Mutations in a minibinder against a muconolactone isomerase domain-containing protein

The target was a muconolactone isomerase domain-containing protein, modelled with this sequence: MSKFLVTVQFTWSDEMALKLEEHRTYINSLIEEQIIEHYAVSMEVQQVWITINADSKKEVEEVLSVSPLYKYWKLEVWELVLWDGLSYRLPALQLN

The starting minibinder was: SGLTLPEALRRYMRSPADKDFRRRRARALRTGDASPEEMAQLEREAREYLRELRRIRRAFAQQ

Folding the sequences together gives this model.
């Protein structure tokens, strides 16, 4: 199991708007199953940034291909060797 | 004894049948080799898969 960064470029359209609820249902299921760890959308640049756990780049594409928005996406997939942040460190309970 | 929502999703989304469906769909989209009939069947399978995910999530929301 490895971790991948996916960068998505899209051009927003009314067709995408019609499919958004179904897409979010699928993405939320992937997050709850911990297949996706981070999912961020920027309308400023019309990009999506995804951190996803999989065995290969091929599997990343296979998982994302189920989304009804996949056909509107231009994807790049990069394997990660380091990921760090508050969610990957031991929590310190809040101190002043 | 009952399943949590993450456990129910895991069983459905990681089944051998689901992995086979995802593989066949990704290949058809990548290669363009699928006939219009095969593409229509893969789209029906995708819609059914997503409908089942919605059904699972709704069942847990009503408990």
């Amino acid at each position: 199991m490895s971790k991948f960064l996916v960068t998505v470029q899209f051009t927003w359209s009314d067709e995408m708007a019609l499919k958004l609820e179904e897409h979010r249902t699928y993405i939320n299921s992937l997050i709850e199953e911990q297949i996706i760890e981070h999912y961020a959308v920027s309308m400023e640049v019309q990009q999506v940034w995804i951190t996803i756990n999989a065995d290969s780049k091929k599997e990343v594409e296979e998982v994302l291909s189920v989304s009804p928005l996949y056909k509107y996406w231009k994807l790049e997939v990069w394997e990660l060797v380091l990921w760090d942040g508050l969610s990957y460190r031991l929590p310190a309970l809040q101190l002043n | 004894s009952g399943l949590t929502l993450p456990e129910a999703l895991r069983r459905y989304m990681r089944s051998p049948a689901d992995k086979d469906f995802r593989r066949r769909r990704a290949r058809a989209l990548r290669t363009g080799d699928a006939s219009p009939e095969e593409m229509a069947q893969l789209e029906r399978e995708a819609r059914e898969y997503l409908r089942e995910l919605r059904r699972i999530r709704r069942a847990f929301a009503q408990q």

All structures and binding changes described here were computed, and none was measured.

With p.Met13Arg + p.Leu29Phe applied to the starting binder, predicted binding was enhanced. In the binder's first helix, Met13 had rested against target Ser29 and Leu30. Arg13 instead hydrogen-bonded to target Tyr26, lay against Ile35 and formed a salt bridge with Glu33, which lost its bridges to binder Arg10 and Arg14. In the second helix, Phe29 kept the leucine's contact with target Tyr70 and also reached Lys71. Either the new polar network or the broader aromatic surface could have supplied the gain. This mutant became the template, the best design so far, on which further mutants were built and against which they were judged.

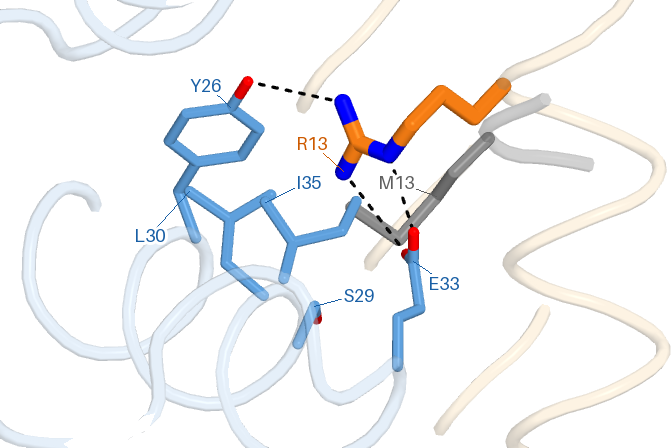
The p.Met13Arg site, with the old side chain in gray, the new one in orange, and target Tyr26, Ser29, Leu30, Glu33 and Ile35 in blue. Here and below, any dashes link polar atoms that lie close in one sampled model; the discussion ignores those that don't recur across predictions.

The short version for p.Arg25Tyr + p.Phe29Ala was much worse predicted binding. Binder Arg25 had hydrogen-bonded to the backbone of target Ser65, while Phe29 covered target Tyr70 and Lys71. The mutant could not be placed reliably on the target. Tyrosine may not have reproduced the hydrogen bond, and alanine offers little surface in place of a ring.

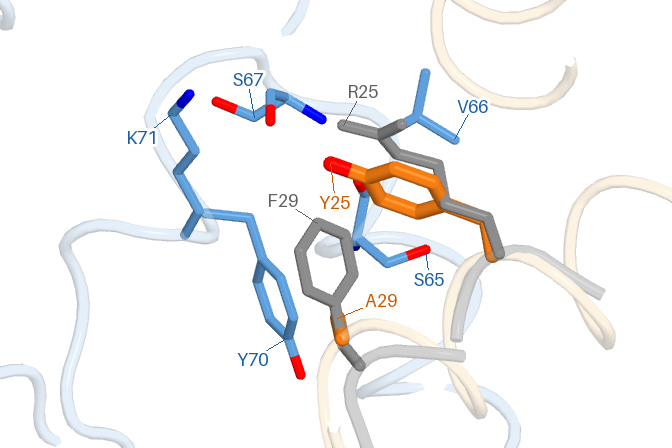
The p.Arg25Tyr + p.Phe29Ala mutant laid onto the template's pose, near target Ser65, Tyr70 and Lys71.

For p.Arg22Gln, computed affinity was far lower than the template's. In the binder's second helix, Arg22 had lain across target Glu62 and Val66, and no dependable binding mode emerged with glutamine. A shorter side chain ending in a polar amide may have been a poor neighbour for the valine.

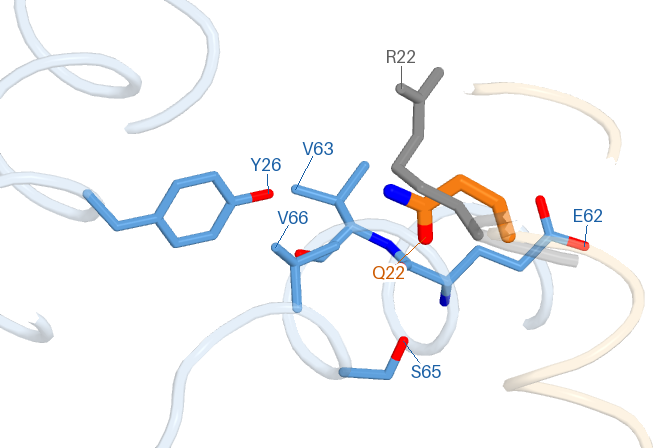
The p.Arg22Gln mutant superposed on the template's pose, beside target Glu62 and Val66.

The sequence containing p.Arg10His + p.Arg23Met was predicted to bind much more loosely. Binder Arg10 had leaned on target Glu33, and binder Arg23 on target Glu62. Both mutations removed positive charge beside an acidic residue, a plausible cost, although the mutant's position was too uncertain to show new contacts.

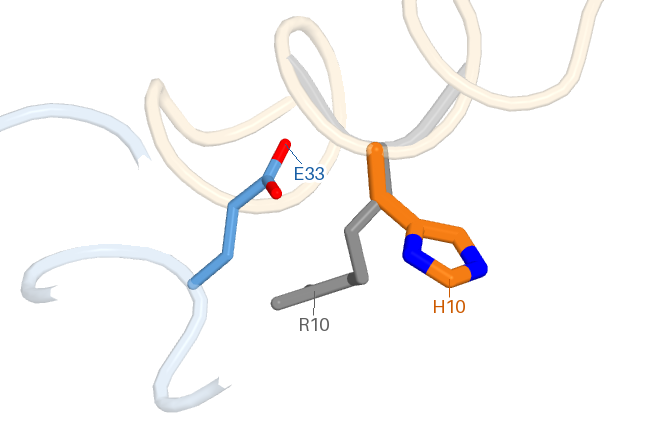
The p.Arg10His site with target Glu33.

The computed verdict on p.Arg25Asn + p.Phe29Val was greatly worsened binding, with no trustworthy pose. Asparagine was perhaps too short to reach the backbone of target Ser65 as arginine had, and valine too small to span target Tyr70 and Lys71. Because these binder positions again changed together, their contributions could not be separated.

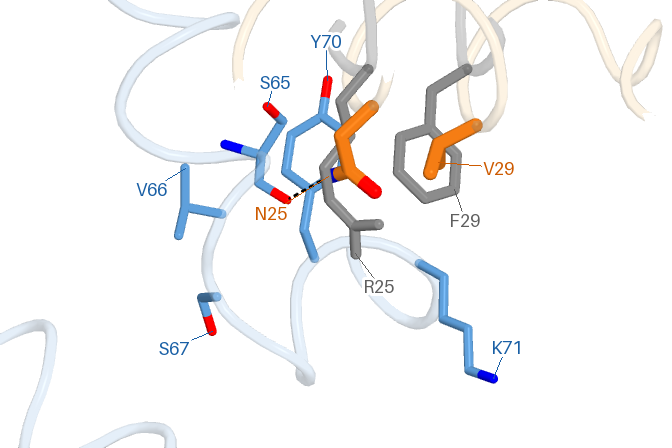
The p.Arg25Asn + p.Phe29Val sites with target Ser65, Val66, Tyr70 and Lys71.

With p.Arg54Tyr + p.Arg57Gln applied, binding was expected to be sharply reduced. In the template's third helix, Arg54 formed a salt bridge with target Glu22, while Arg57 paired with target Glu32 and hydrogen-bonded to Ser29. Neutral replacements could preserve neither ion pair, which may explain why the mutant found no convincing seat on the target.

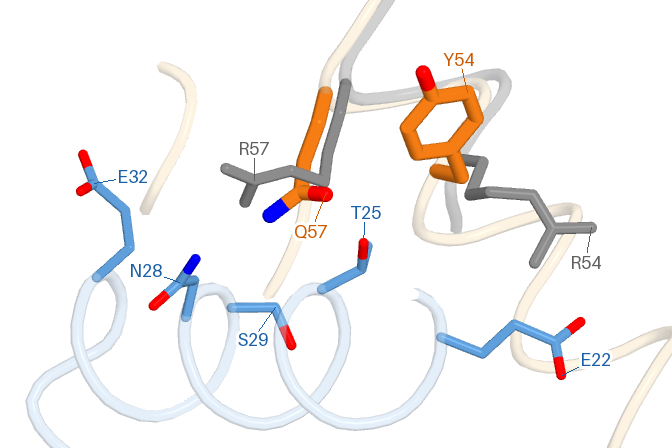
The p.Arg54Tyr + p.Arg57Gln sites with target Glu22, Thr25, Ser29 and Glu32.

In short, p.Arg22Met gave better predicted binding. Methionine touched the same target residues as arginine, Glu62 and Val66, so the difference probably lay in the character of the contact. A flexible, nonpolar chain can cover valine without bringing a charge or an amide into the interface, which would also fit the poor result with glutamine. Met22 joined the template.

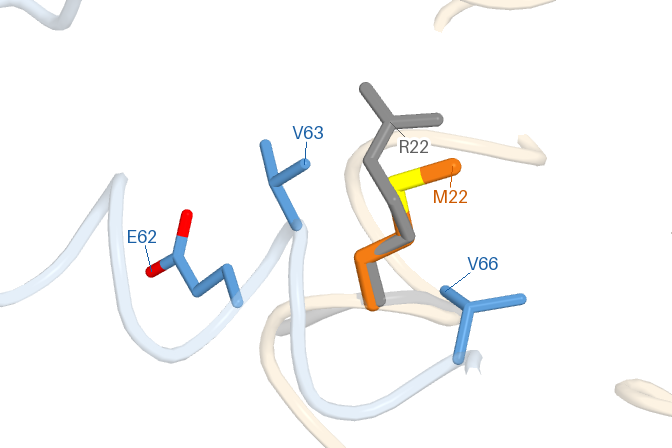
The p.Arg22Met site with target Glu62, Val63 and Val66.

Against this new template, p.Phe21Leu + p.Arg57Phe had far lower modelled affinity. Binder Phe21 had rested on target Val66, and Arg57 had made polar contacts with target Ser29 and Glu32. The mutant had no well-defined placement. Shrinking a hydrophobic contact in the second helix while removing a charge from the third may have loosened both helices' hold.

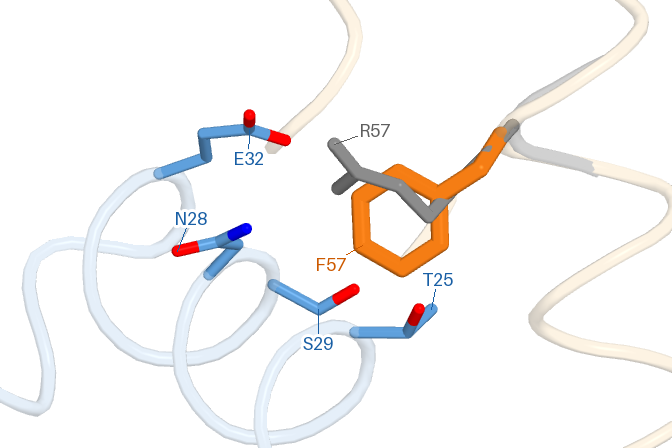
The p.Arg57Phe site laid onto the template's pose, with target Thr25, Asn28, Ser29 and Glu32.

The binder carrying p.Arg57Trp was predicted to hold the target more loosely. Tryptophan spread over target Thr25, Asn28, Ser29 and Glu32, and the binder's first helix gained contacts too, but the hydrogen bond to Ser29 and the salt bridge to Glu32 were gone. Wider coverage apparently did not repay the loss of specific pairing on this polar patch.

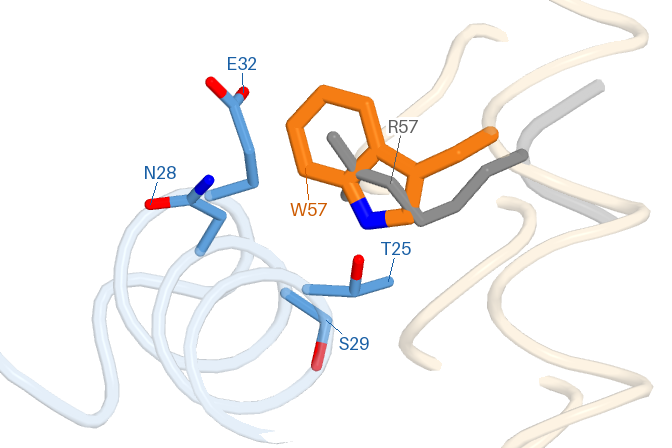
The p.Arg57Trp site with target Thr25, Asn28, Ser29 and Glu32.

For p.Leu5Asn + p.Arg10Leu, the verdict was worsened binding in the model. Binder Leu5 had only grazed target Glu32, whereas Arg10 lay against target Glu33 and hydrogen-bonded to its backbone. Neither replacement kept a stable contact. Binder Arg13 also lost its hydrogen bond to target Tyr26 and its bridge to Glu33, suggesting that the contacts along the first helix depended on one another.

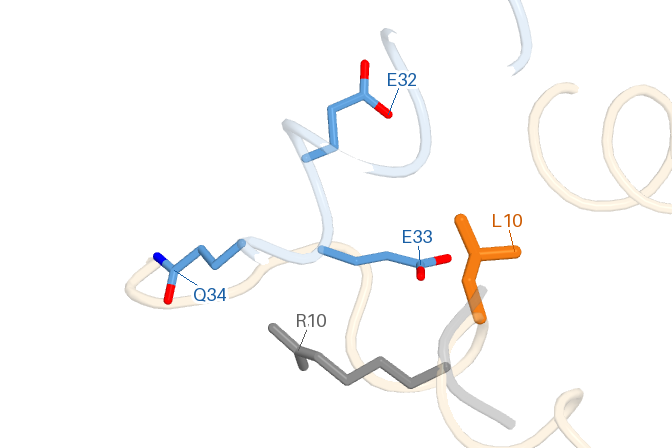
The p.Arg10Leu site with target Glu32, Glu33 and Gln34.

With p.Arg23Asn + p.Ala26His in place, predicted binding was greatly reduced. Both original binder residues had touched target Glu62. Their replacements kept that contact, with Asn23 adding a hydrogen bond to it and His26 one to target Glu61, while binder Arg57 lost its bond to target Ser29. These contacts do not readily explain so large a drop, though removing positive charge beside the glutamates may have contributed.

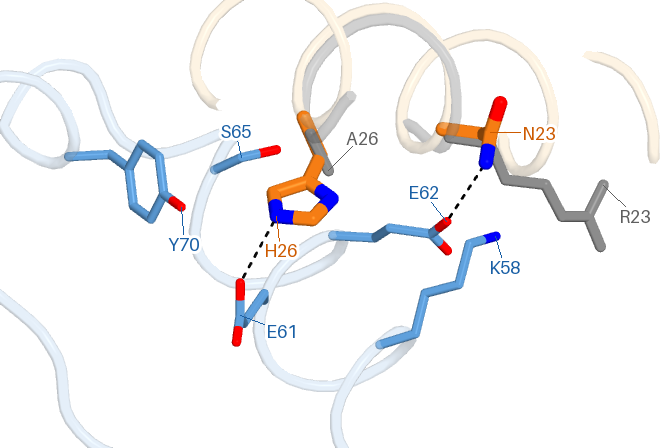
The p.Arg23Asn + p.Ala26His sites with target Lys58, Glu61, Glu62 and Ser65.

The upshot of p.Arg13Phe was worse predicted binding. Arg13 had engaged target Tyr26, Glu33 and Ile35, but phenylalanine made no lasting contact, and binder Arg10 no longer rested against Glu33. The site seemed to suit a long, flexible side chain with a charged, hydrogen-bonding tip, which a rigid nonpolar ring could not imitate.

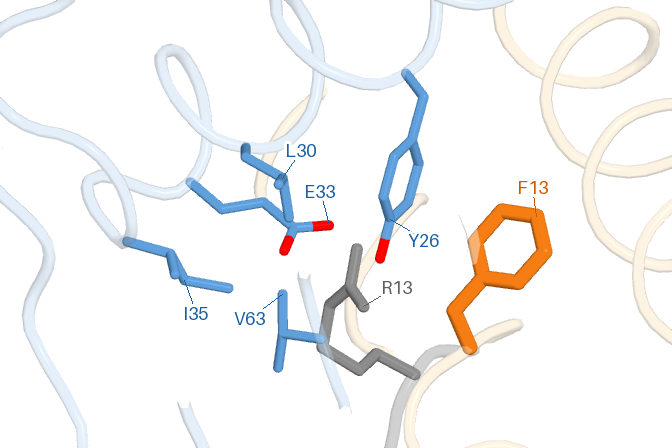
The p.Arg13Phe site with target Tyr26, Leu30, Glu33 and Ile35.

Mutant p.Leu53Gln had lower computed affinity than the template. In the third helix, glutamine retained leucine's contacts with target Tyr26 and Ser29 and added a hydrogen bond to the serine. However, binder Arg13 lost its bond to target Tyr26 and its contact with Ile35. The amide may have disturbed that neighbouring network, or cost more to strip of water than its new bond returned.

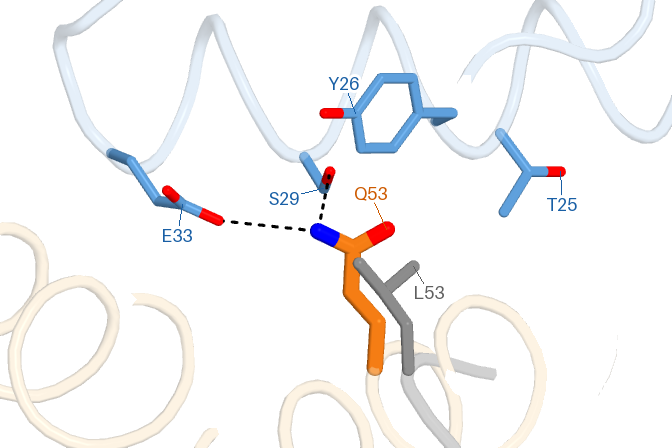
The p.Leu53Gln site with target Thr25, Tyr26, Ser29 and Glu33.

The sequence containing p.Arg13Phe + p.Met22Lys was expected to bind far more loosely. Phe13 again failed to replace arginine's contacts with target Tyr26, Glu33 and Ile35. Lys22 stayed against target Glu62 and Val66, and binder Arg23 gained a salt bridge to that glutamate. Since the drop exceeded that for p.Arg13Phe alone, lysine probably added a penalty, consistent with a preference for a nonpolar residue at binder position 22.

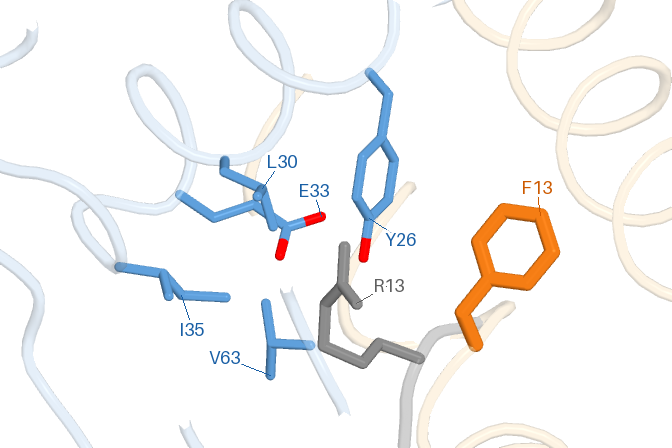
The p.Arg13Phe site with target Tyr26, Glu33, Ile35 and Val63.

The modelled verdict on p.Arg47Glu + p.Leu53Val was improved binding. Binder position 47, in the third helix, had no persistent target contact before or after. Val53 only brushed target Thr25 and Ser29, where leucine had sat against Tyr26 and Ser29, and binder Arg57 lost its hydrogen bond to the serine. The contacts do not account for the gain, and neither mutation was tested alone. Both were carried into the template.

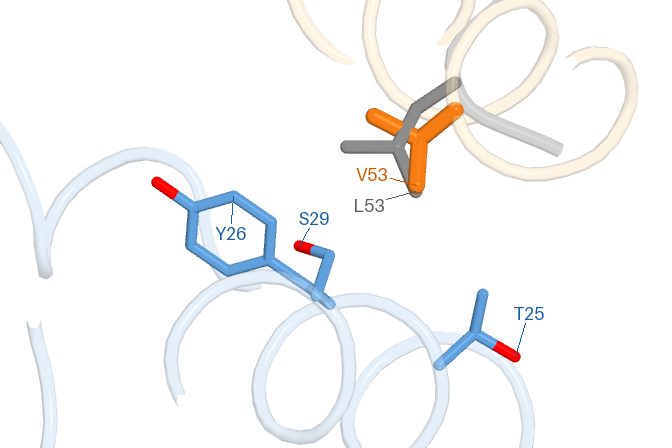
The p.Leu53Val site with target Thr25, Tyr26 and Ser29.

With p.Ala46Gln + p.Arg57Phe applied, computed binding was reduced. In the third helix, Ala46 had skimmed target Val66, and glutamine now lay against it and hydrogen-bonded to its backbone. Phe57 covered target Thr25, Asn28, Ser29 and Glu32 but gave up the salt bridge, much as tryptophan had. Binder Arg10 also let go of target Glu33, and binder Leu50 of target Val66, so the losses plausibly outweighed the additions.

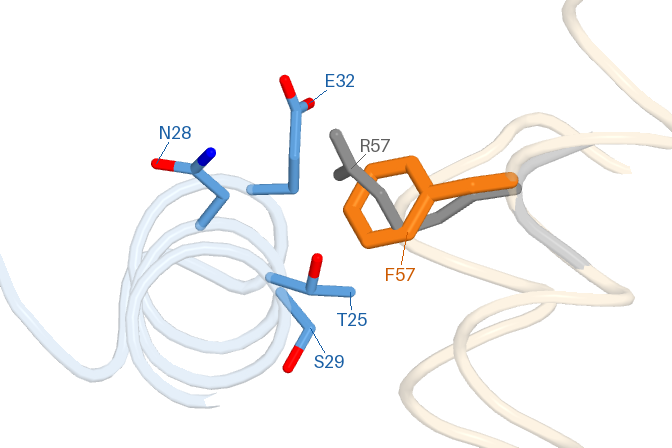
The p.Arg57Phe site with target Thr25, Asn28, Ser29 and Glu32.

The short version for p.Phe21Leu + p.Arg57Phe, now made on the updated template, was again much worse predicted binding. Without the ring on target Val66 and the bridge to target Glu32, no reliable complex emerged. Phe57 had been compatible with a defined pose in the preceding mutant, which casts suspicion on the loss of binder Phe21 without isolating it.

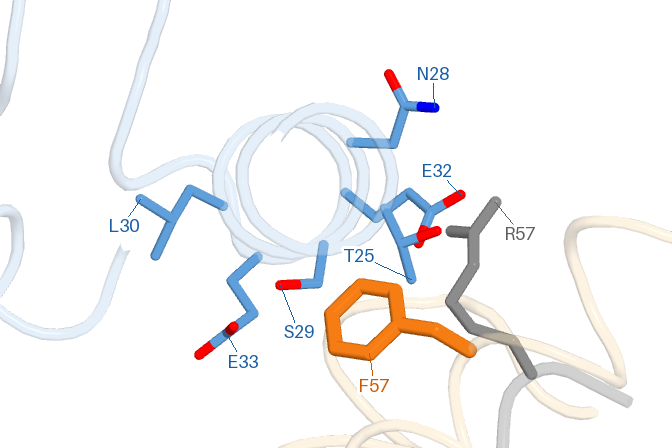
The p.Arg57Phe site superposed on the template's pose, with target Thr25, Asn28, Ser29 and Glu32.

For p.Tyr12Pro, predicted affinity was lower than the template's. Neither residue made steady contact with the target, and the only change at the interface was an added contact between binder Arg57 and target Ser29. The cost was probably indirect, since proline lacks the backbone amide hydrogen needed to continue the first helix's hydrogen bonding.

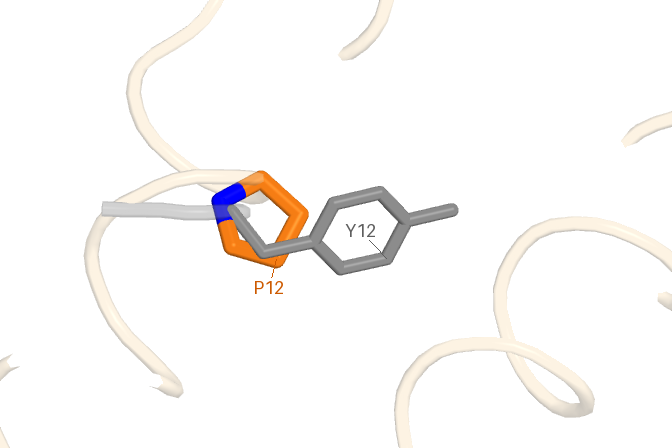
The p.Tyr12Pro site, with no target residue near enough to be drawn.

The binder carrying p.Ala46Gln + p.Glu48Ala was modelled as binding more loosely. Gln46 again turned a glancing contact with target Val66 into a closer one with a backbone hydrogen bond, and binder Leu50 again lost that valine. Binder position 48 had no regular target contact in either form. Glutamine may have displaced a useful hydrophobic contact, although an effect of Ala48 within the binder cannot be excluded.

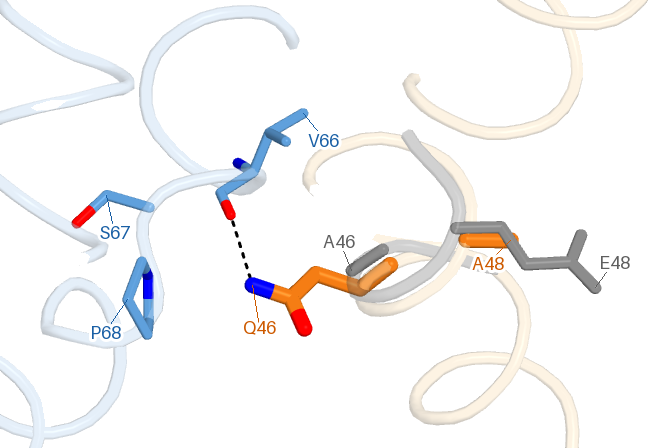
The p.Ala46Gln + p.Glu48Ala sites with target Val66, Ser67 and Pro68.

The best design overall carried p.Met13Arg + p.Arg22Met + p.Leu29Phe + p.Arg47Glu + p.Leu53Val. It was predicted to bind far better than the starting design, and its interface was modelled with confidence.

Its sequence was: SGLTLPEALRRYRRSPADKDFMRRRARAFRTGDASPEEMAQLEREAEEYLREVRRIRRAFAQQ

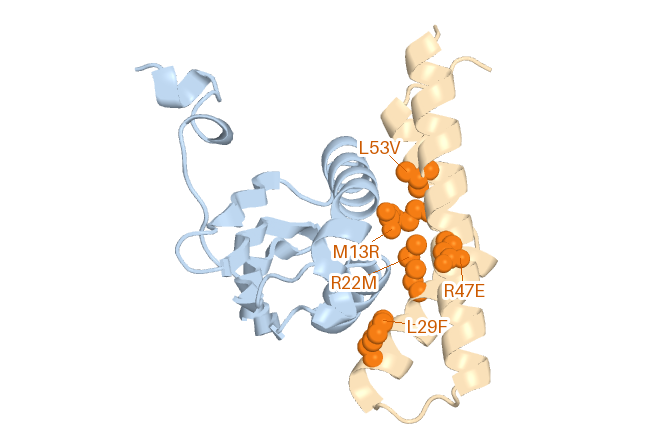
The whole final complex, with the target in pale blue, the binder in pale orange and the side chains that differ from the start as orange spheres.

The predictions favored a binder that met this target's glutamates with arginines. The clearest cases were binder Arg13, engaging target Tyr26, Glu33 and Ile35, and binder Arg57, paired with target Glu32. Binder Arg10 at target Glu33, Arg23 at Glu62, Arg25 at the Ser65 backbone and Arg54 near Glu22 and Thr25 also looked worth keeping, though they were changed only in double mutants. Binder Arg30 bridged to target Glu61 but was never varied.

Around target Val66 and Tyr70, the predictions favored substantial nonpolar side chains: methionine at binder position 22 and, less certainly, phenylalanines at 21 and 29. The untested binder residues Tyr49 and Leu50 covered target Tyr26, and nearby position 53 accepted valine when accompanied by Glu47. The changes to avoid were aromatic rings at binder positions 13 and 57, glutamine or lysine at 22, glutamine at 53 and probably 46, and proline within the first helix. An extra hydrogen bond or a wider footprint was no assurance of better predicted binding, particularly when it came at the expense of an existing contact.